The target is an IraD/Gp25-like domain-containing protein.

Target sequence: MRNDNFLGVGWDLTLKVDNTNKIQMAQYEESIRQSIWIILGTSPGERLMRPTFGSNLQDLVFRVNNAGLEGSAVTAVRTALTSWEPRIALLDVAAFSDKGTPNVLHININYQVRATNSRHNLVYPFYLENA

Starting minibinder sequence: SKAERLIRAARKLPKGNLEKIKRYIKKIKRELIRLLFEHRRKEGDLKATKKILKIQKVLIKDLMALRKAYYEIKRAQ

Co-folded model of the target and the binder:
């Protein structure tokens, strides 16, 4: 019998989360955060058994940093995470630049972990080669 | 221990060699992908997945540092 989709079988719902349950939830949420970093940092077709895994962000690396690029980056992030990180619901994805660092596009990602309903934020730095 | 060797090698990498930096970035990305899918296969084994997450965290940190170094050097040239 598998309990692999249920954390804390037999948990008393009238008690606050104990240390074990907090550790399991924190590990689960951290695994998701790390998965997002890996997905966005990987180009499809890297020499692995999963040739479609990753994001198309690298296709944008030579683009001019403007509003068109920002929109393309948002789309690439949404497509990749929708395809490869089903444990989240994307709440918002936005891209922005600092005038002092025109070679970096910051992609702000707000997401909700479906199993825990917790909301999280991650800012992914995307480095451009044409800036 | 492949991941541990990658971490040690990446930290010794000369920062002025863009080609070596790119090569280690590629090696770290491959190991991160392998660990991601190993974690998914071992779902429910809390000890095994905790170990994987610890290694991934360090590799992601090193990957981010190498990517930053790569683009800073390239921008300066």
């Amino acid at each position: 019998m598998r309990n692999d989709n249920f954390l804390g079988v037999g948990w008393d719902l009238t008690l606050k989360v104990d240390n074990t349950n907090k550790i399991q939830m924190a590990q689960y949420e951290e695994s998701i955060r790390q998965s997002i970093w890996i997905i966005l940092g990987t180009s499809p077709g890297e020499r692995l058994m999963r040739p479609t895994f990753g994001s198309n962000l690298q296709d944008l690396v030579f683009r001019v940093n403007n509003a068109g690029l920002e929109g393309s980056a948002v789309t690439a992030v949404r497509t990749a995470l929708t395809s490869w990180e089903p444990r989240i619901a994307l709440l918002d994805v936005a891209a922005f630049s600092d005038k002092g660092t025109p070679n970096v596009l910051h992609i702000n990602i707000n997401y909700q972990v479906r199993a825990t309903n917790s909301r999280h934020n991650l800012v992914y730095p995307f480095y451009l080669e044409n800036a | 221990s492949k991941a541990e060797r990658l971490i040690r090698a990446a930290r010794k990498l000369p920062k002025g060699n863009l080609e070596k930096i790119k090569r280690y970035i590629k090696k770290i990305k491959r190991e991160l992908i392998r660990l991601l899918f190993e974690h998914r296969r071992k779902e429910g084994d809390l000890k095994a997945t905790k170990k994987i997450l610890k290694i991934q965290k360090v590799l992601i940190k090193d990957l981010m540092a190498l990517r930053k170094a790569y683009y800073e050097i390239k921008r300066a040239q």

All structures and outcomes here come from computational predictions of the binding interface, not from measurements.

## Trial 1: Y71R

With Y71R in helix 3, the parent sequence (the best design so far, here the starting one) is predicted to remain the better binder. Binder Tyr71 lies against target Tyr127 and Glu129 and hydrogen-bonds to the latter. Arginine keeps the packing and forms a salt bridge with Glu129, but binder Lys74 loses its own bridge to that residue. The edit may therefore only relocate a charge pair while giving up an aromatic ring.

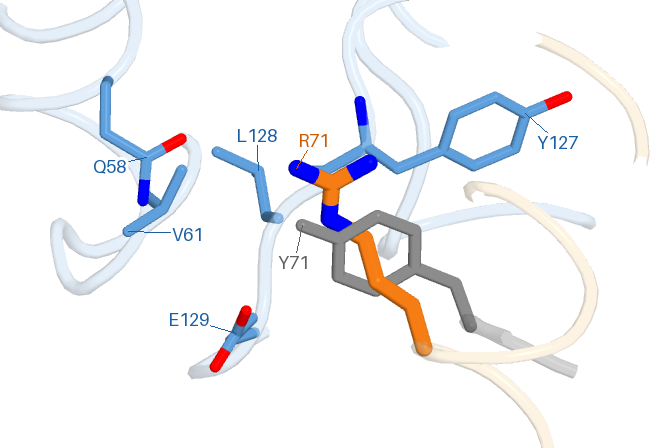
Y71R near target Gln58, Val61, Tyr127 and Glu129, with the old side chain gray, the new one orange and target residues blue. Here and below, any dashes link polar atoms that lie close in one sampled model; some don't hold up in repeat predictions, and the text doesn't count them.

## Trial 2: L53F

Compared with the parent sequence, the binder carrying L53F shows a loss of predicted affinity. Binder Leu53, in helix 3, rests on target Gln27 and Ser31, and its backbone hydrogen-bonds to Gln34. Phenylalanine retains only the Ser31 contact, which suggests that a large, rigid ring fits this stretch of target helix poorly.

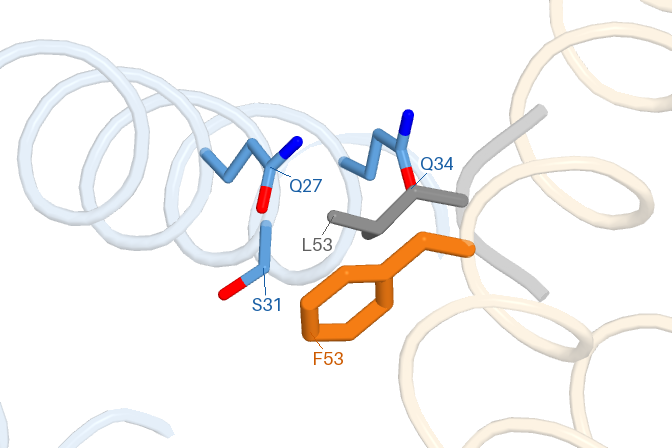
L53F with target Gln27, Ser31 and Gln34.

## Trial 3: H39N

Relative to the parent sequence, H39N is predicted to bind far better. Binder His39, in helix 2, only grazes target Ser31, whereas asparagine hydrogen-bonds to it. The compact amide seems better placed than the imidazole ring to meet this small polar residue. Binder Ile33, Leu53 and Arg75 also gain contacts with target Arg47, Glu30 and Ala131, respectively, and these may contribute. H39N is carried forward.

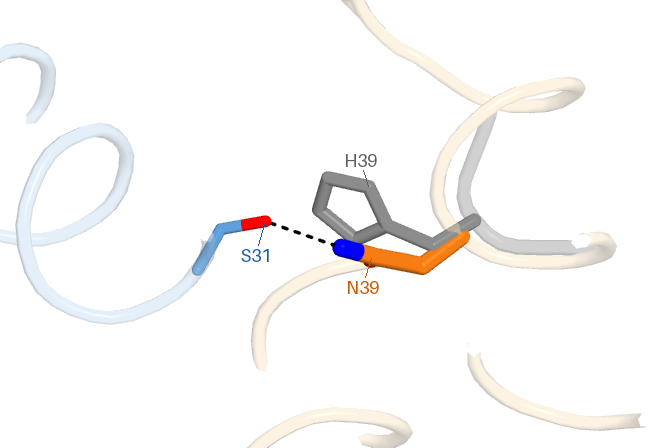
H39N with target Ser31.

## Trial 4: L53V, M64W and K68G

Together, the helix 3 edits L53V, M64W and K68G seem to diminish modelled affinity sharply. Binder Val53 still meets target Glu30 and Ser31 but loses Gln27 and the backbone hydrogen bond to Gln34. Binder Trp64 keeps methionine's contact with target Trp37 and adds Pro125, while binder Gly68 has no side chain to replace lysine against target Tyr127. Valine and glycine also tend to destabilize helices, although the loss cannot be assigned to any one edit.

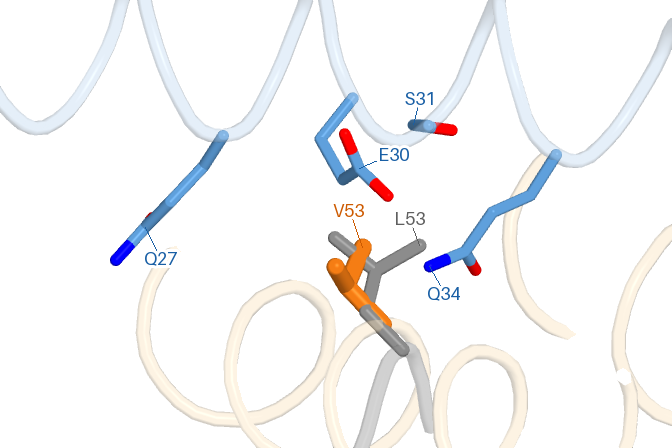
L53V with target Gln27, Glu30, Ser31 and Gln34.

## Trial 5: L32I

L32I gives a much worse predicted binder. Both leucine and isoleucine at this helix 2 position contact target Ile38. Elsewhere, binder Ile60 gains contact with that same residue, and binder Arg75 loses its hydrogen bond to the backbone of target Ala131. These changes do not explain so large a drop; branching next to the backbone may simply fit less well here.

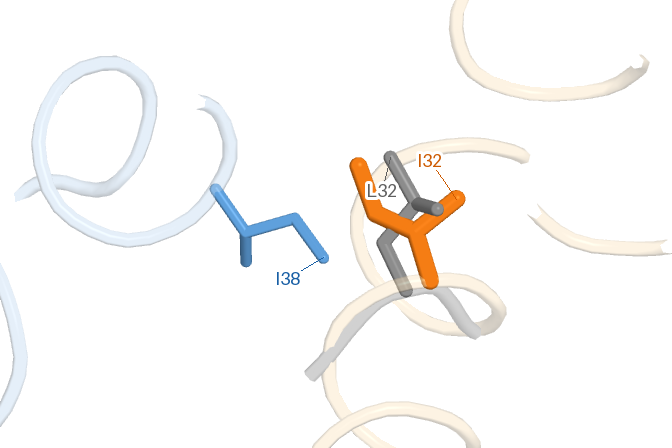
L32I with target Ile38.

## Trial 6: L46I

If L46I is made, the parent sequence is expected to be outperformed as a binder. Binder Leu46, at the start of helix 3, touches target Gln24 and makes a backbone hydrogen bond to Gln27. Isoleucine keeps both and also reaches target Ile23, a suitable hydrophobic partner.

In the adjoining binder loop, Glu43 now lies against target Tyr28 and the Gly44 backbone hydrogen-bonds to target Gln24. This closer seating apparently outweighs a lost hydrogen bond between binder Thr49 and target Gln27. L46I joins H39N in the parent sequence.

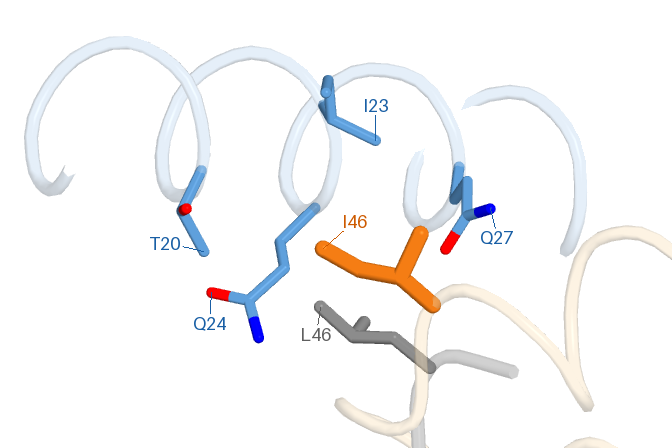
L46I with target Thr20, Ile23, Gln24 and Gln27.

## Trial 7: F37L, D45Q and L53A

Against the parent sequence, the binder carrying F37L, D45Q and L53A shows a large loss of computed affinity. Before the edits, binder Phe37 in helix 2 meets the aromatic target residues Phe53 and Trp84, and binder Leu53 spans target Gln27, Glu30, Ser31 and Gln34. Asp45, in the binder loop, only brushes target Gln27. The variant cannot be placed reliably on the target, so its contacts are unknown. Shrinking two hydrophobic side chains at once is a plausible cause.

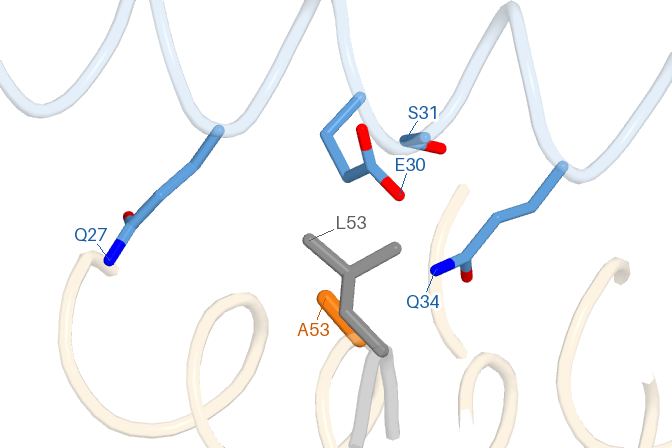
L53A with target Gln27, Glu30, Ser31 and Gln34.

## Trial 8: T49Y

T49Y is predicted to bind far worse than the parent sequence. Binder Thr49, early in helix 3, contacts target Gln27; tyrosine extends this to Tyr28 and Ser31 and hydrogen-bonds to the serine. However, binder Gly44 loses its hydrogen bond to target Gln24, and binder Ile46 leaves target Ile23. The bulky ring may make its own contacts at the cost of displacing the nearby loop.

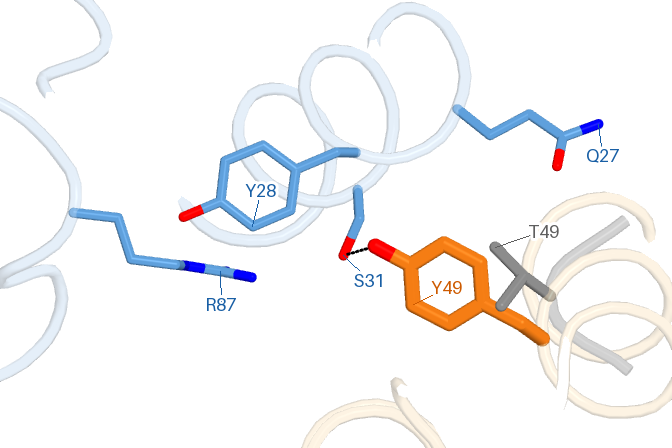
T49Y with target Gln27, Tyr28, Ser31 and Arg87.

## Trial 9: R67Q

R67Q appears to lower predicted affinity. Binder Arg67, in helix 3, lies against target Gly41 and hydrogen-bonds to its backbone, whereas glutamine here contacts target Tyr127 instead. Binder Lys29 picks up a bond to Gly41, but binder Leu53 and Gln56 each lose an interaction with target Gln34. In this sequence context, the shorter side chain may let helix 3 settle less favorably.

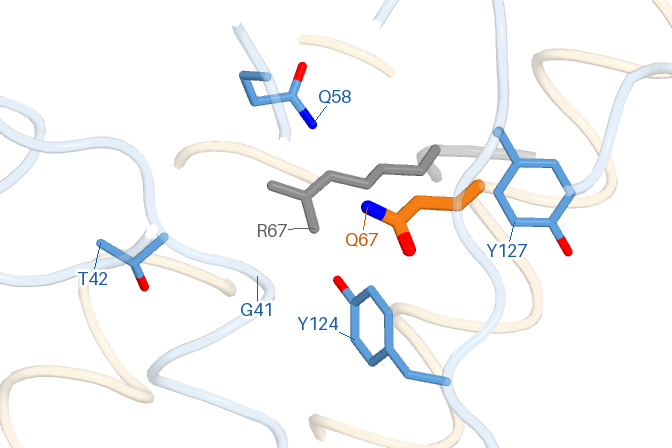
R67Q with target Gly41, Thr42, Gln58, Tyr124 and Tyr127.

## Trial 10: L36K

L36K brings essentially no change in predicted binding and is not kept. Binder Leu36, in helix 2, sits against target Ser35, Ile38 and Phe53. Lysine preserves this packing, presumably through its long aliphatic stem, and adds contact with target Ile39 and a hydrogen bond to Ser35. Meanwhile, binder Arg40 loses its hydrogen bonds to target Ser35 and Trp84 and its salt bridge with Glu85, perhaps repelled by the new positive charge. Gains and losses appear to cancel.

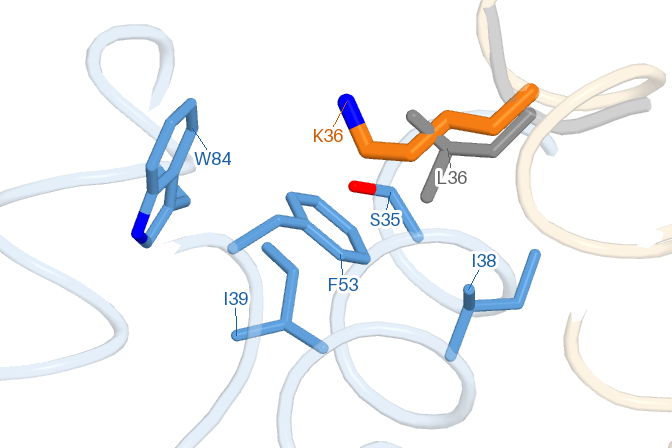
L36K with target Ser35, Ile38, Ile39, Phe53 and Trp84.

## Trial 11: R75K

With R75K, the parent sequence is expected to be roughly matched as a binder, and it stays in place. Binder Arg75, near the end of helix 3, rests on target Asn103, while lysine only skims Asn103 and Ala131. The charge is conserved, and close packing against these target loops seems to matter little.

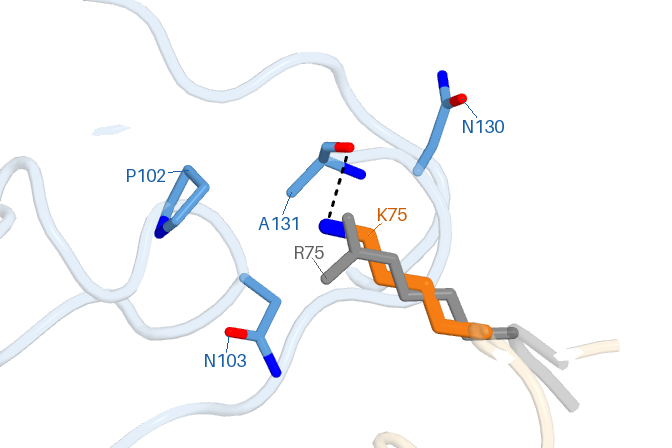
R75K with target Pro102, Asn103, Asn130 and Ala131.

## Trial 12: I33W, K57A and L63R

Compared with the parent sequence, the binder carrying I33W, K57A and L63R shows a steep fall in predicted affinity. Beforehand, binder Ile33 in helix 2 fits against target Thr42 and Phe53. In helix 3, the backbone of binder Lys57 hydrogen-bonds to target Gln34, and binder Leu63 lightly touches target Gly41. No dependable bound arrangement emerges for the variant. Crowding by tryptophan or a poorly accommodated arginine charge could be responsible, but the edits are not tested separately.

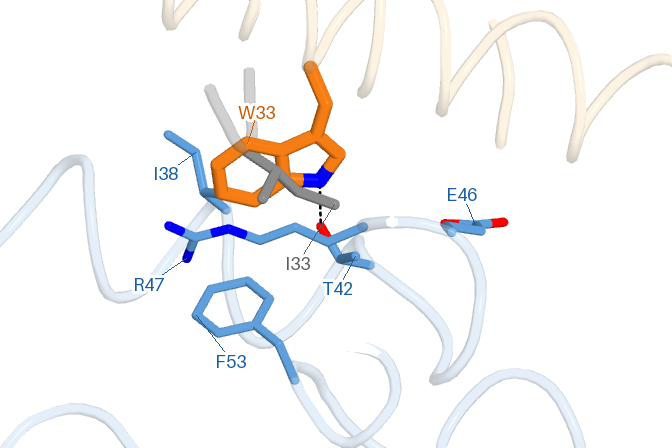
I33W with target Ile38, Thr42, Glu46, Arg47 and Phe53.

## Trial 13: G44H, K57L and K68I

Relative to the parent sequence, the combination of G44H, K57L and K68I is modelled to bind worse. In the binder loop, His44 lacks glycine's backbone hydrogen bond to target Gln24, and nearby binder Glu43 and Ile46 lose target Tyr28 and Ile23, respectively. In helix 3, binder Leu57 no longer hydrogen-bonds to target Gln34, while binder Ile68 keeps the contact with target Tyr127. A disturbed loop is one possible explanation, though any of the edits may contribute.

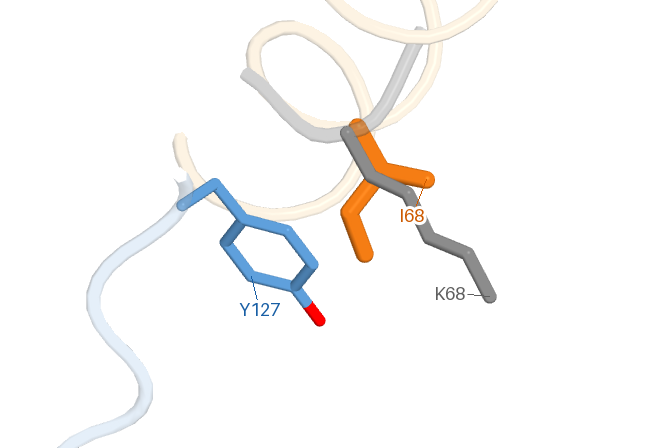
K68I with target Tyr127.

## Trial 14: G44L

G44L seems to diminish computed affinity. Leucine makes no lasting target contact, and the loop loses both its backbone hydrogen bond to target Gln24 and the packing of binder Glu43 against target Tyr28. Glycine can adopt backbone angles that other residues disfavor, and the loop may need that freedom.

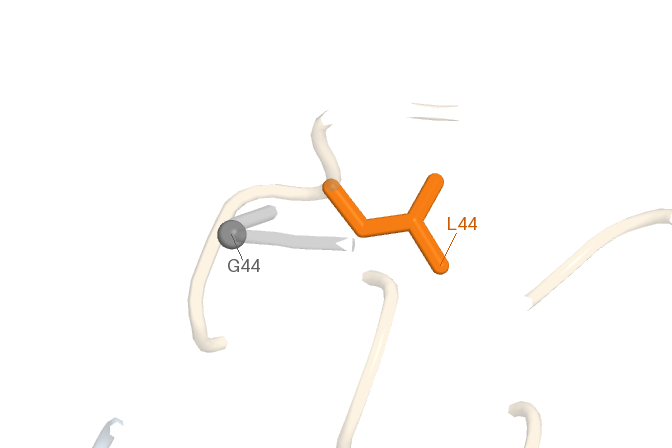
G44L, with the old binder laid onto the new pose and no target residue close enough to be drawn.

## Trial 15: L53G

L53G yields a far weaker binder in the prediction. The backbone hydrogen bond to target Gln34 survives, but all of leucine's packing against target Gln27, Glu30, Ser31 and Gln34 disappears. The binder loop also loses contacts with target Gln24 and Tyr28. Since phenylalanine fares poorly too, this site appears to favor a medium-sized aliphatic side chain, and glycine may additionally loosen helix 3.

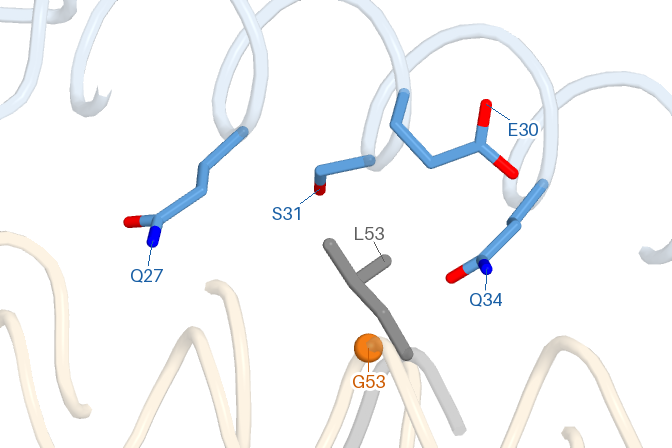
L53G with target Gln27, Glu30, Ser31 and Gln34.

## Trial 16: G44A

If G44A is made, the parent sequence is predicted to be much the better binder. Alanine loses the backbone hydrogen bond to target Gln24, and binder Glu43 and Ile46 separate from target Tyr28 and Ile23, respectively. Even a methyl group is thus poorly tolerated, which points to backbone geometry more than side-chain size. The contacts do not clearly explain why alanine costs more than leucine.

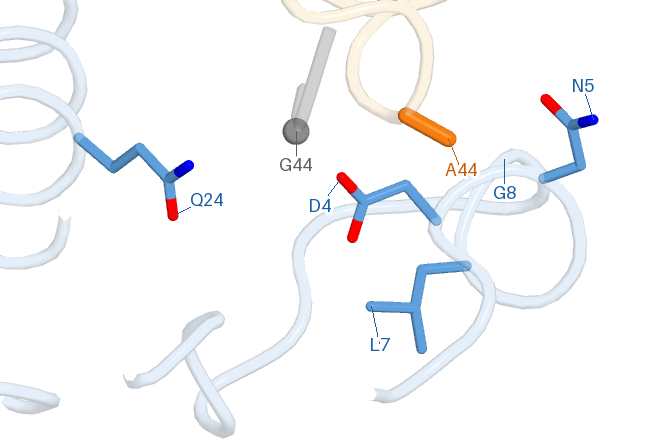
G44A with target Asp4, Asn5, Leu7, Gly8 and Gln24.

## Trial 17: L32V

In comparison to the parent sequence, the binder carrying L32V shows reduced modelled affinity. Valine still touches target Ile38, but binder Lys29 loses target Thr42, and binder Leu53 and Gln56 each lose an interaction with target Gln34. Valine and isoleucine both branch at the beta carbon, so leucine's shape or its stronger helix preference may be what this position needs.

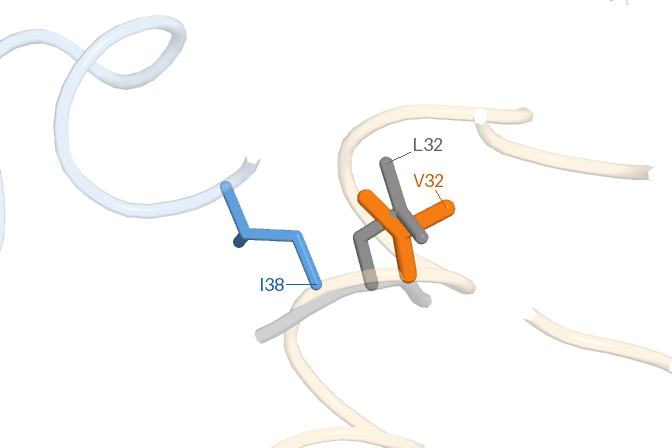
L32V with target Ile38.

## Trial 18: K29Q, R67Q and Y71R

Relative to the parent sequence, the variant with K29Q, R67Q and Y71R is predicted to bind better, and all three edits are kept. In helix 2, binder Gln29 trades lysine's salt bridge with target Glu46 for a hydrogen bond to the backbone of target Gly41. Binder Gln67 maintains the Gly41 bond that arginine makes. Binder Arg71 retains packing against target Tyr127 and Glu129, reaches Val61, and hydrogen-bonds to Gln58 and the Tyr127 backbone.

R67Q alone and Y71R alone (on the starting design) each lower predicted affinity, and both side chains make different contacts here. This suggests that the edits cooperate, although K29Q is never tested alone and its share is unknown.

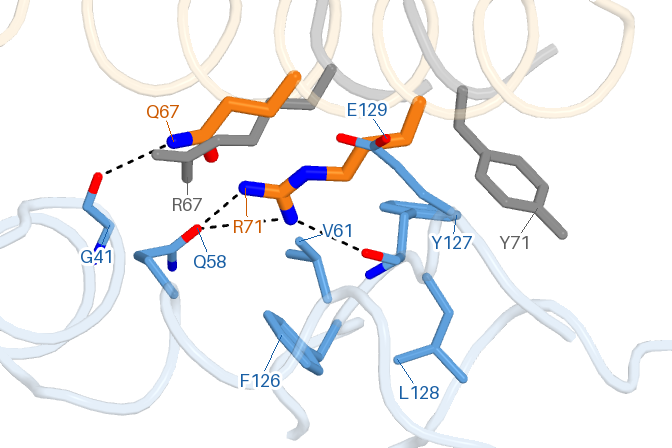
Y71R and R67Q with target Gly41, Gln58, Val61, Tyr127 and Glu129.

## The final design and what the target favors

The best design carries K29Q, H39N, L46I, R67Q and Y71R. It is predicted to bind far better than the starting design, with a confidently modelled interface.

Final sequence: SKAERLIRAARKLPKGNLEKIKRYIKKIQRELIRLLFENRRKEGDIKATKKILKIQKVLIKDLMALQKAYREIKRAQ

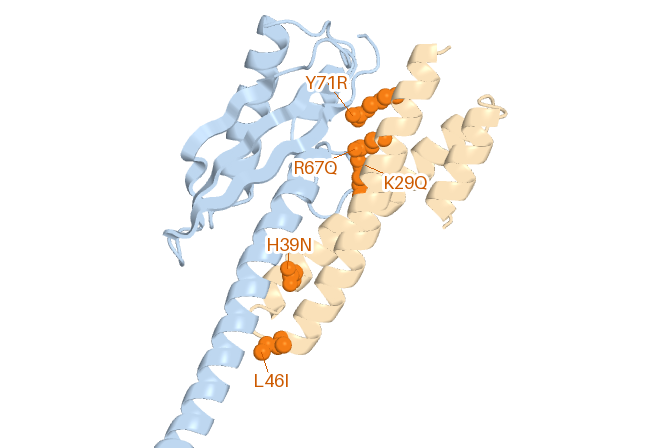
The final complex, with the target pale blue, the binder pale orange and side chains that differ from the start as orange spheres.

The predictions favor a hydrophobic center of closely fitted side chains. Binder Leu32, Ile33, Leu36 and Phe37 cover target Ile38, Phe53 and Trp84, while binder Ile60 and Met64 lie against target Trp37. Leucine is the best residue tried at binder positions 32 and 53. At one end of the interface, the preferred arrangement has binder Gly44 bonding to target Gln24, binder Ile46 reaching target Ile23, and a small residue such as threonine at position 49.

Around this center, the predictions favor well-placed hydrogen bonds, most clearly from binder Asn39 to target Ser31. Binder Arg40 supplies polar contacts with target Ser35, Trp84 and Glu85. Glutamines at binder positions 29 and 67, both facing target Gly41, and arginine at 71 are supported only as a set. Lysine is tolerated at 36 or 75 without benefit.

The predictions argue against beta-branched residues at binder position 32, any side chain at 44, aromatic rings at 49 or 53, and removal of the side chain at 53.